# An antibody Fv against a Borreliella garinii DUF276 protein

The site on this DUF276 domain-containing protein from Borreliella garinii posed a mixed chemical problem. Hydrophobic side chains lay among lysines, an arginine and acidic residues, on helices that ran into a loop and a strand. A binder had to cover the nonpolar surface while accommodating the charged and polar groups around it.

Target sequence: MKKTYKFSLGKKKYAYLKAIYKTEAKDAIYKEIDTQIRDIYNKILTEKYIEMGTSLRYQDFLAPVSIIRGIKELRIGTCIKSDDTKKITELSESEFTFNKDENTKENEIIIFDTKKRLLINRE

Starting Fv: VH: EVQLVESGPGLVKPSETLSLTCTVSRFSSSFDFWTWIRQPPGKGLEWIGGIFPSGFTLYSSWAKSRVTISVDTSKNQFSLKLSSVTAADTAVYYCARLLIIGFGSSNGLDLWGQGTLVTVSS VL: DIQMTQSPSSLSASVGDRVTITCQSIKSNSEIFVGWYQQKPGKAPKLLIYETSILYSGVPSRFSGSGSGTDFTLTISSLQPEDFATYYCAGEDFVSVHTTFGQGTKVEIK

A model of the two together, with the target as the first chain:
Amino acid sequence: MKKTYKFSLGKKKYAYLKAIYKTEAKDAIYKEIDTQIRDIYNKILTEKYIEMGTSLRYQDFLAPVSIIRGIKELRIGTCIKSDDTKKITELSESEFTFNKDENTKENEIIIFDTKKRLLINRE
Amino acid sequence: EVQLVESGPGLVKPSETLSLTCTVSRFSSSFDFWTWIRQPPGKGLEWIGGIFPSGFTLYSSWAKSRVTISVDTSKNQFSLKLSSVTAADTAVYYCARLLIIGFGSSNGLDLWGQGTLVTVSS
Amino acid sequence: DIQMTQSPSSLSASVGDRVTITCQSIKSNSEIFVGWYQQKPGKAPKLLIYETSILYSGVPSRFSGSGSGTDFTLTISSLQPEDFATYYCAGEDFVSVHTTFGQGTKVEIK
């Protein structure tokens, strides 16, 4: 359901996202796994996380990504900033929390950018 | 114990939209994948697609153009809409659960509803 | 979508017989896992075997599943009267839960 607020009352927050996985999959499958993870994130983010006040639930991503049989371990990293001035590569690992929800206030909206602020790493 | 019950009209006219709801006694986990399967009279099982509580959907290739699966976790329901039906869509429709039990591991379709017959007829 | 070809389409057997049903995947570019389901007339299917060889809770040990690659088998070691039913294999894609059922095998009393 879409909510309409006056823009002058909303506060933007910017999400930096990581998906870190382990795999026993060989060679040619890595690109397919990465592509599927990115597609899952894009679909959930464009369909569920469109309303102001929506908290970021890490299990929304963990459960569908866990379906990929090549994945043996998965961690969902999040870092929420008040601006988007840093590149994701400039953030240290200590700035991320893993496998925890990010709560938002009713007047806050989380802005996502899976091209610039989503990293998918194999360990 | 989780139970599933299909509901909706048993008769749908050609070219209209078939609409079904599956009521679940509880959504027990974000890892439950809720599916629709159909079986035309005297024929085999045909997987349609499914949905996670997060809203993430998967569809069989034939279903992508005609099927929408949605979920309302506040009502313990997920639904199927199949557009532009013909007589070929006459079938018993089942809802079922696939439970993810670990990374890359599932129990298969371990829980099924009783099924509901939908007939497409003028 | 993967395709699953199941054989035979039907068979007749006596109580006590060993029954073997096979299922073969087409377009085996990816690894698949197979589930096996039993369905009696007028009833929903029941899960027997998941992840190719793991027996679902409460299913009698006379049922077993095996296979790898493109070829998969359900075996009933000693057929019982309650086992006369239609059996389906279901293949799952490696990267997703896309499921494709085989055509089914009807096991009838001889």

All structures and effects came from computation, and none was measured experimentally. Binder residues carry H: or L: for the heavy or light chain and are numbered sequentially along each chain, not by an antibody scheme. Unprefixed residues belong to the target. Each trial was compared with the parent sequence, the best design up to that point.

## Heavy-chain CDR1 and CDR2

In trial 1, what H:Phe31→Leu/H:Gly55→Val did was reduce predicted binding. The phenylalanine had rested against Leu62 and Ala63, whereas leucine kept only Ala63. Position 55 merely grazed Glu47 with either residue, and L:Phe94 gained a contact with Ala25. Lost coverage of Leu62 was a plausible cause, although the two mutations were not separated.

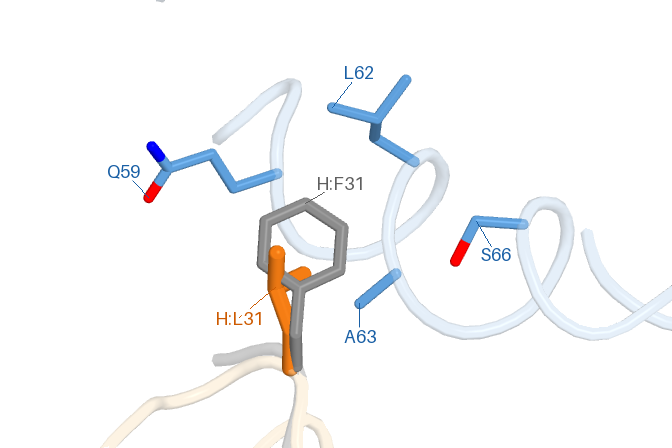
H:Phe31→Leu is shown near Gln59, Leu62, Ala63 and Ser66, with the old side chain gray, the new one orange and target residues blue. Here and below, any dashes link polar atoms that lie close in one sampled model; the description keeps to bonds found in a majority of the models.

In trial 2, H:Pro53→Leu appeared to compromise binding in the model. Proline had only brushed Lys48, and the leucine could not be placed reliably, so contacts did not explain the result. Proline restricts the backbone and may have helped to shape CDR-H2. The starting design remained the parent sequence.

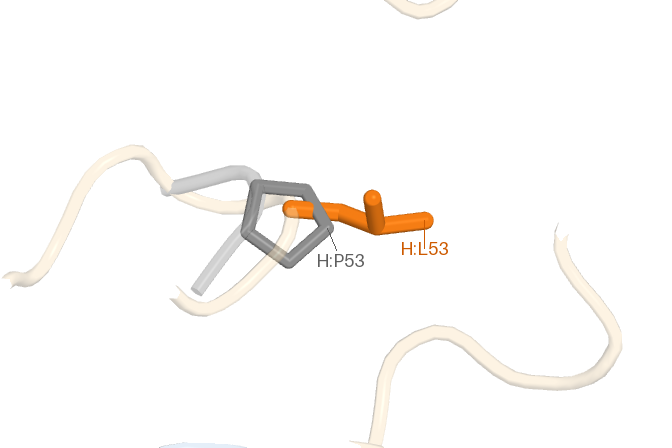
H:Pro53→Leu is shown with no target residue close enough to draw.

## The surface around Ile67 and Arg69

In trial 3, H:Asn107→Arg improved predicted binding. The CDR-H3 asparagine had made no consistent contact with the target. Arginine hydrogen-bonded to the backbone of Ile67 and lay against Arg69, while H:Ser54 lost its contact with Asp60.

Bringing positive charges together might seem costly, but guanidinium groups can stack, and L:Glu51 and L:Glu92 had provided salt bridges to Arg69 in the starting design. The longer reach and new hydrogen bond probably outweighed any repulsion. The mutation was carried forward.

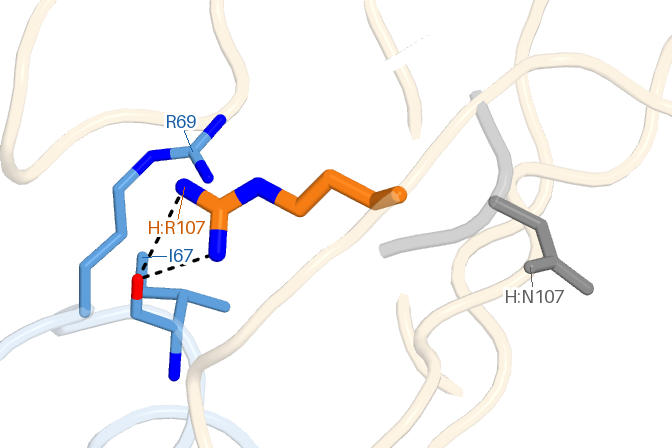
H:Asn107→Arg is shown beside Ile67 and Arg69, with the old binder laid onto the new pose.

Trial 4 introduced L:Phe94→Ser/L:Val95→Leu, which in terms of predicted binding was an improvement over the parent sequence. At position 94 of CDR-L3, phenylalanine's packing against Ile29, Arg69 and Gly70 gave way to a backbone-to-backbone hydrogen bond with Arg69. At position 95, valine had touched Glu32, Gln36 and Ile68; leucine packed against Glu32 and Ile33, and its backbone hydrogen-bonded to Gln36.

H:Arg107 also gained a hydrogen bond to the Ser66 backbone, while H:Thr57 lost one to Lys43. The loop may have settled better against the target, but neither mutation could be credited alone. Both were kept.

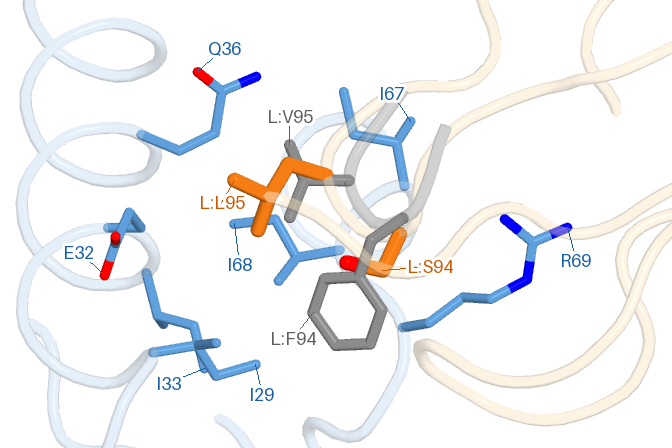
L:Phe94→Ser/L:Val95→Leu is shown among Ile29, Glu32, Ile33, Gln36, Ile67, Ile68 and Arg69.

Carrying H:Phe52→Leu/L:Ser96→Asn in trial 5, the modelled complex appeared less stable than that of the parent sequence. Leucine retained the ring's partners, Ala63, Pro64 and Ile67. Position 96 stayed peripheral, its faint contacts shifting from Ile67 and Arg69 to Gln36 and Ile67.

The clearer changes lay elsewhere. H:Arg107 lost its Ser66 hydrogen bond and its packing on Ile67, and the L:Asp93 backbone lost a hydrogen bond to Arg69. Either mutation could have disturbed this network, and the pair was dropped.

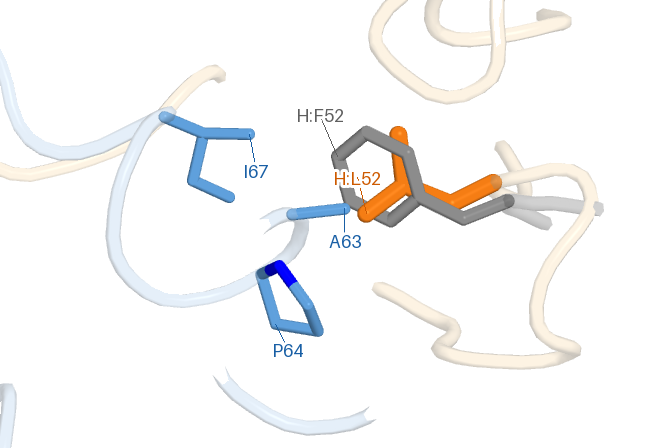
H:Phe52→Leu is shown against Ala63, Pro64 and Ile67.

## CDR-H3 and neighbouring CDR-L3

In trial 6, the binder bearing H:Gly104→Ile was predicted to hold the target far less well than the parent sequence did. Glycine had lain lightly along Ser66 and the stretch from Ile68 to Ile71. Isoleucine only skimmed Ile67, and L:Leu95 lost its packing on Glu32. A branched side chain probably prevented the close approach, or the backbone conformation, that glycine allowed.

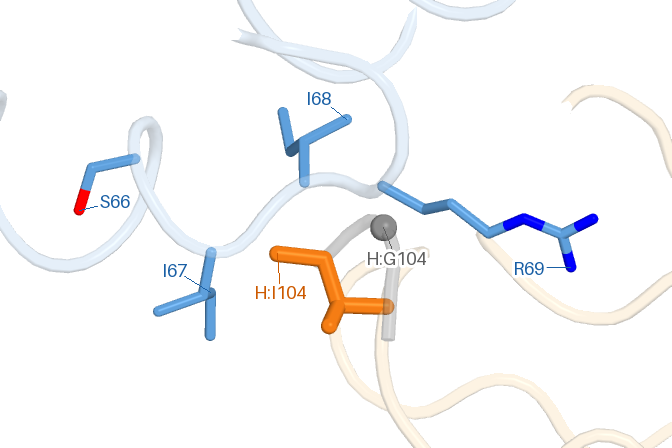
H:Gly104→Ile is shown near Ser66, Ile67, Ile68 and Arg69, with the old binder laid onto the new pose.

What L:Val97→Ile did in trial 7 was leave predicted binding about where it had been. Both side chains packed against Ile67, so the extra carbon seemed to be tolerated without finding a new partner. The parent sequence kept valine.

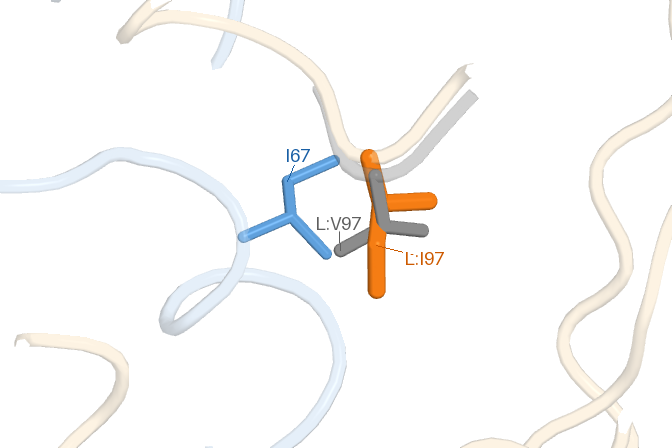
L:Val97→Ile is shown next to Ile67.

In trial 8, H:Arg107→Phe appeared to compromise modelled binding severely. Arginine had hydrogen-bonded to the backbones of Ser66 and Ile67 and packed against Ile67 and Arg69. Phenylalanine made no lasting contact, and a new hydrogen bond from the H:Gly104 backbone to Arg69 did not compensate. Together with the original asparagine, this suggested that the position needed both reach and hydrogen-bond donors. Arginine stayed.

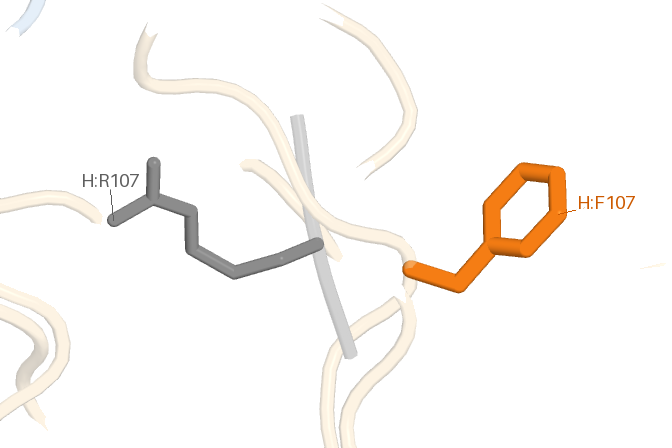
H:Arg107→Phe is shown with the old binder laid onto the new pose and no target residue near enough to draw.

In trial 9, H:Phe103→Ile weakened predicted binding. The ring had spanned Leu62, Val65, Ser66, Ile71 and Leu74, and isoleucine no longer reached Leu62 or Val65. The hydrogen bonds from H:Arg107 to Ser66 and from L:Leu95 to Gln36 disappeared, although H:Thr57 regained its bond to Lys43. This broad, mostly nonpolar patch apparently needed more than the smaller side chain could cover, and phenylalanine was retained.

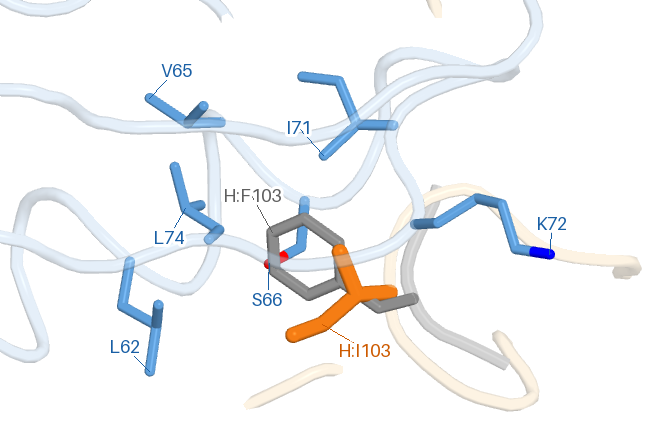
H:Phe103→Ile is shown among Leu62, Val65, Ser66, Ile71, Lys72 and Leu74.

## The helical face and the adjoining loop and strand

Trial 10 made H:Phe56→Tyr/L:Phe33→Trp, which in terms of predicted binding was neither a gain nor a loss. Tyrosine kept the contacts with Ile40, Lys43, Ile44 and Pro64, and tryptophan lay against Arg69 as phenylalanine had. H:Thr57 gained a hydrogen bond to Lys43, while L:Asp93 lost its backbone bond to Arg69. Both sites seemed to accept another aromatic ring, though opposing effects could have cancelled. The parent sequence was unchanged.

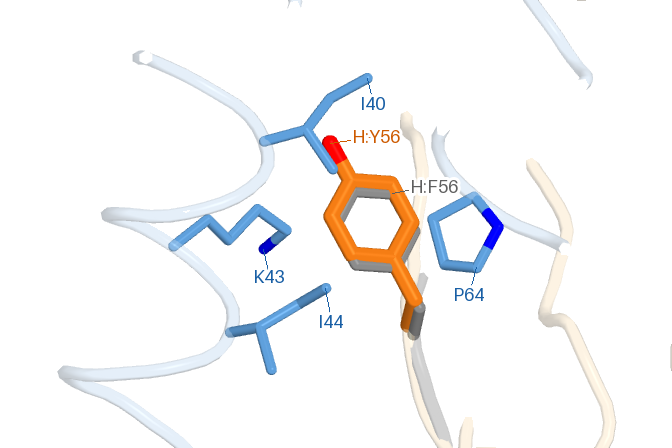
H:Phe56→Tyr is shown against Ile40, Lys43, Ile44 and Pro64.

With H:Phe103→Leu/H:Gly104→Asp in trial 11, the computed complex appeared less stable than that of the parent sequence. Leucine kept Leu62, Ser66 and Leu74 and picked up Glu73, but gave up Val65 and Ile71. Aspartate replaced glycine's light contacts with a salt bridge to Lys72. H:Ser105 gained packing on Arg69, while H:Arg107 lost packing on Ile67.

The new ion pair was not enough, and the mutations were discarded. Losing the ring, the glycine or both could have been responsible, in keeping with trials 6 and 9.

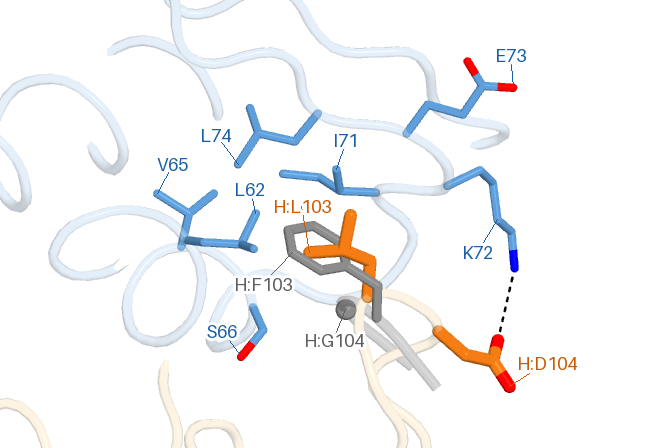
H:Phe103→Leu/H:Gly104→Asp is shown near Leu62, Val65, Ser66, Ile71, Lys72, Glu73 and Leu74.

In trial 12, the binder bearing H:Leu58→Arg was expected to stick to the target far worse than the parent sequence. Leucine had touched Ile67 only lightly, whereas arginine brought a positive charge close to Lys43. The H:Arg107 bond to Ser66 and the L:Leu95 bond to Gln36 were lost, though L:Ser94 gained packing on Arg69. Unlike the arginine at position 107, this one made no hydrogen bond to the target to offset the likely repulsion. Leucine stayed.

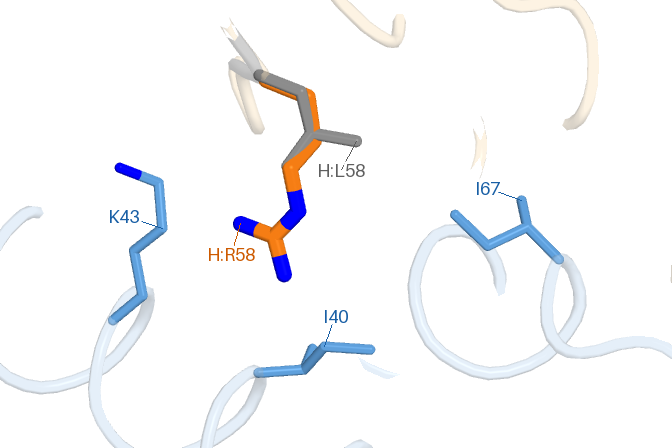
H:Leu58→Arg is shown near Ile40, Lys43 and Ile67.

What H:Ser54→Val did in trial 13 was boost predicted binding. The backbone hydrogen bond from this CDR-H2 position to Lys48 survived, and valine added packing against Pro64. A small nonpolar side chain probably extended the hydrophobic contact around the proline without sacrificing the polar one. This design became the parent sequence.

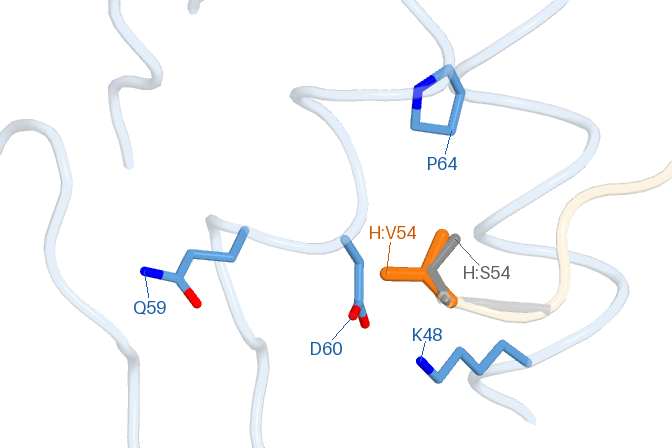
H:Ser54→Val is shown with Lys48, Gln59, Asp60 and Pro64.

In trial 14, H:Phe103→Ile, now on the new parent sequence, appeared to compromise binding in the model. Isoleucine kept Ser66 and Ile71 but lost Leu62, Val65, Lys72 and Leu74. The backbone hydrogen bond of H:Gly104 moved from Ile71 to Ser66, and H:Arg107 lost its own bond to Ser66. As in trial 9, the ring's breadth seemed to matter, and the mutation was not kept.

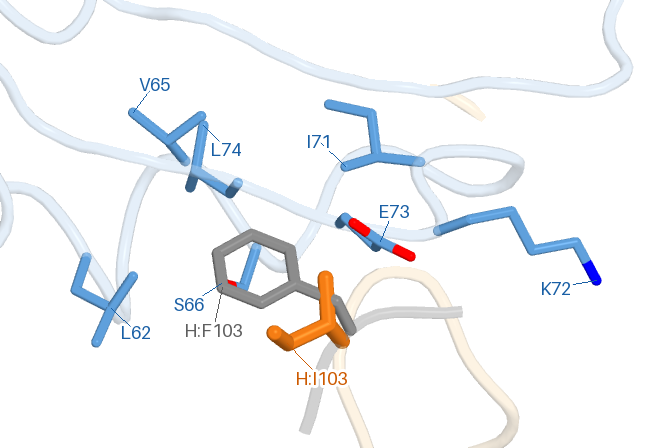
H:Phe103→Ile is shown among Leu62, Val65, Ser66, Ile71, Lys72, Glu73 and Leu74.

## The interface as a whole

The best design came from trial 13 and combined H:Ser54→Val/H:Asn107→Arg/L:Phe94→Ser/L:Val95→Leu. Its interface was modelled with confidence, and its predicted binding was far better than that of the starting design.

Final Fv: VH: EVQLVESGPGLVKPSETLSLTCTVSRFSSSFDFWTWIRQPPGKGLEWIGGIFPVGFTLYSSWAKSRVTISVDTSKNQFSLKLSSVTAADTAVYYCARLLIIGFGSSRGLDLWGQGTLVTVSS VL: DIQMTQSPSSLSASVGDRVTITCQSIKSNSEIFVGWYQQKPGKAPKLLIYETSILYSGVPSRFSGSGSGTDFTLTISSLQPEDFATYYCAGEDSLSVHTTFGQGTKVEIK

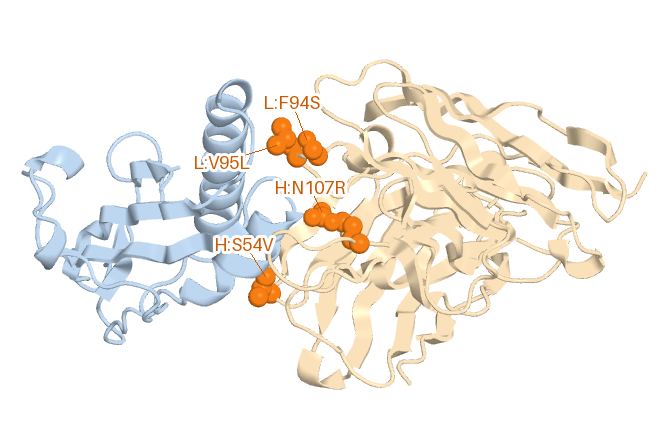
The whole final complex is shown with the target pale blue, the binder pale orange and the side chains that differ from the start as orange spheres.

The predictions favored a binder that combined nonpolar coverage of the helices with hydrogen bonds to the target backbone between Ser66 and Ile71. In CDR-H3, that meant a broad ring at H:103, glycine at H:104, and arginine at H:107 reaching the backbones of Ser66 and Ile67. Around Pro64, they favored a small hydrophobic residue at H:54, alongside the aromatic rings retained at H:31, H:52 and H:56.

On the light chain, the favored design met Arg69 with acidic side chains at L:51 and L:92, a ring at L:33 and backbone hydrogen bonds from L:93 and L:94. Serine at L:94 and leucine at L:95 were favored as a pair, while either valine or isoleucine served against Ile67 at L:97.

The predictions argued against aliphatic replacements for H:Phe103, bulk at H:104, phenylalanine at H:107, leucine in place of H:Pro53, and a positive charge at H:58 beside Lys43.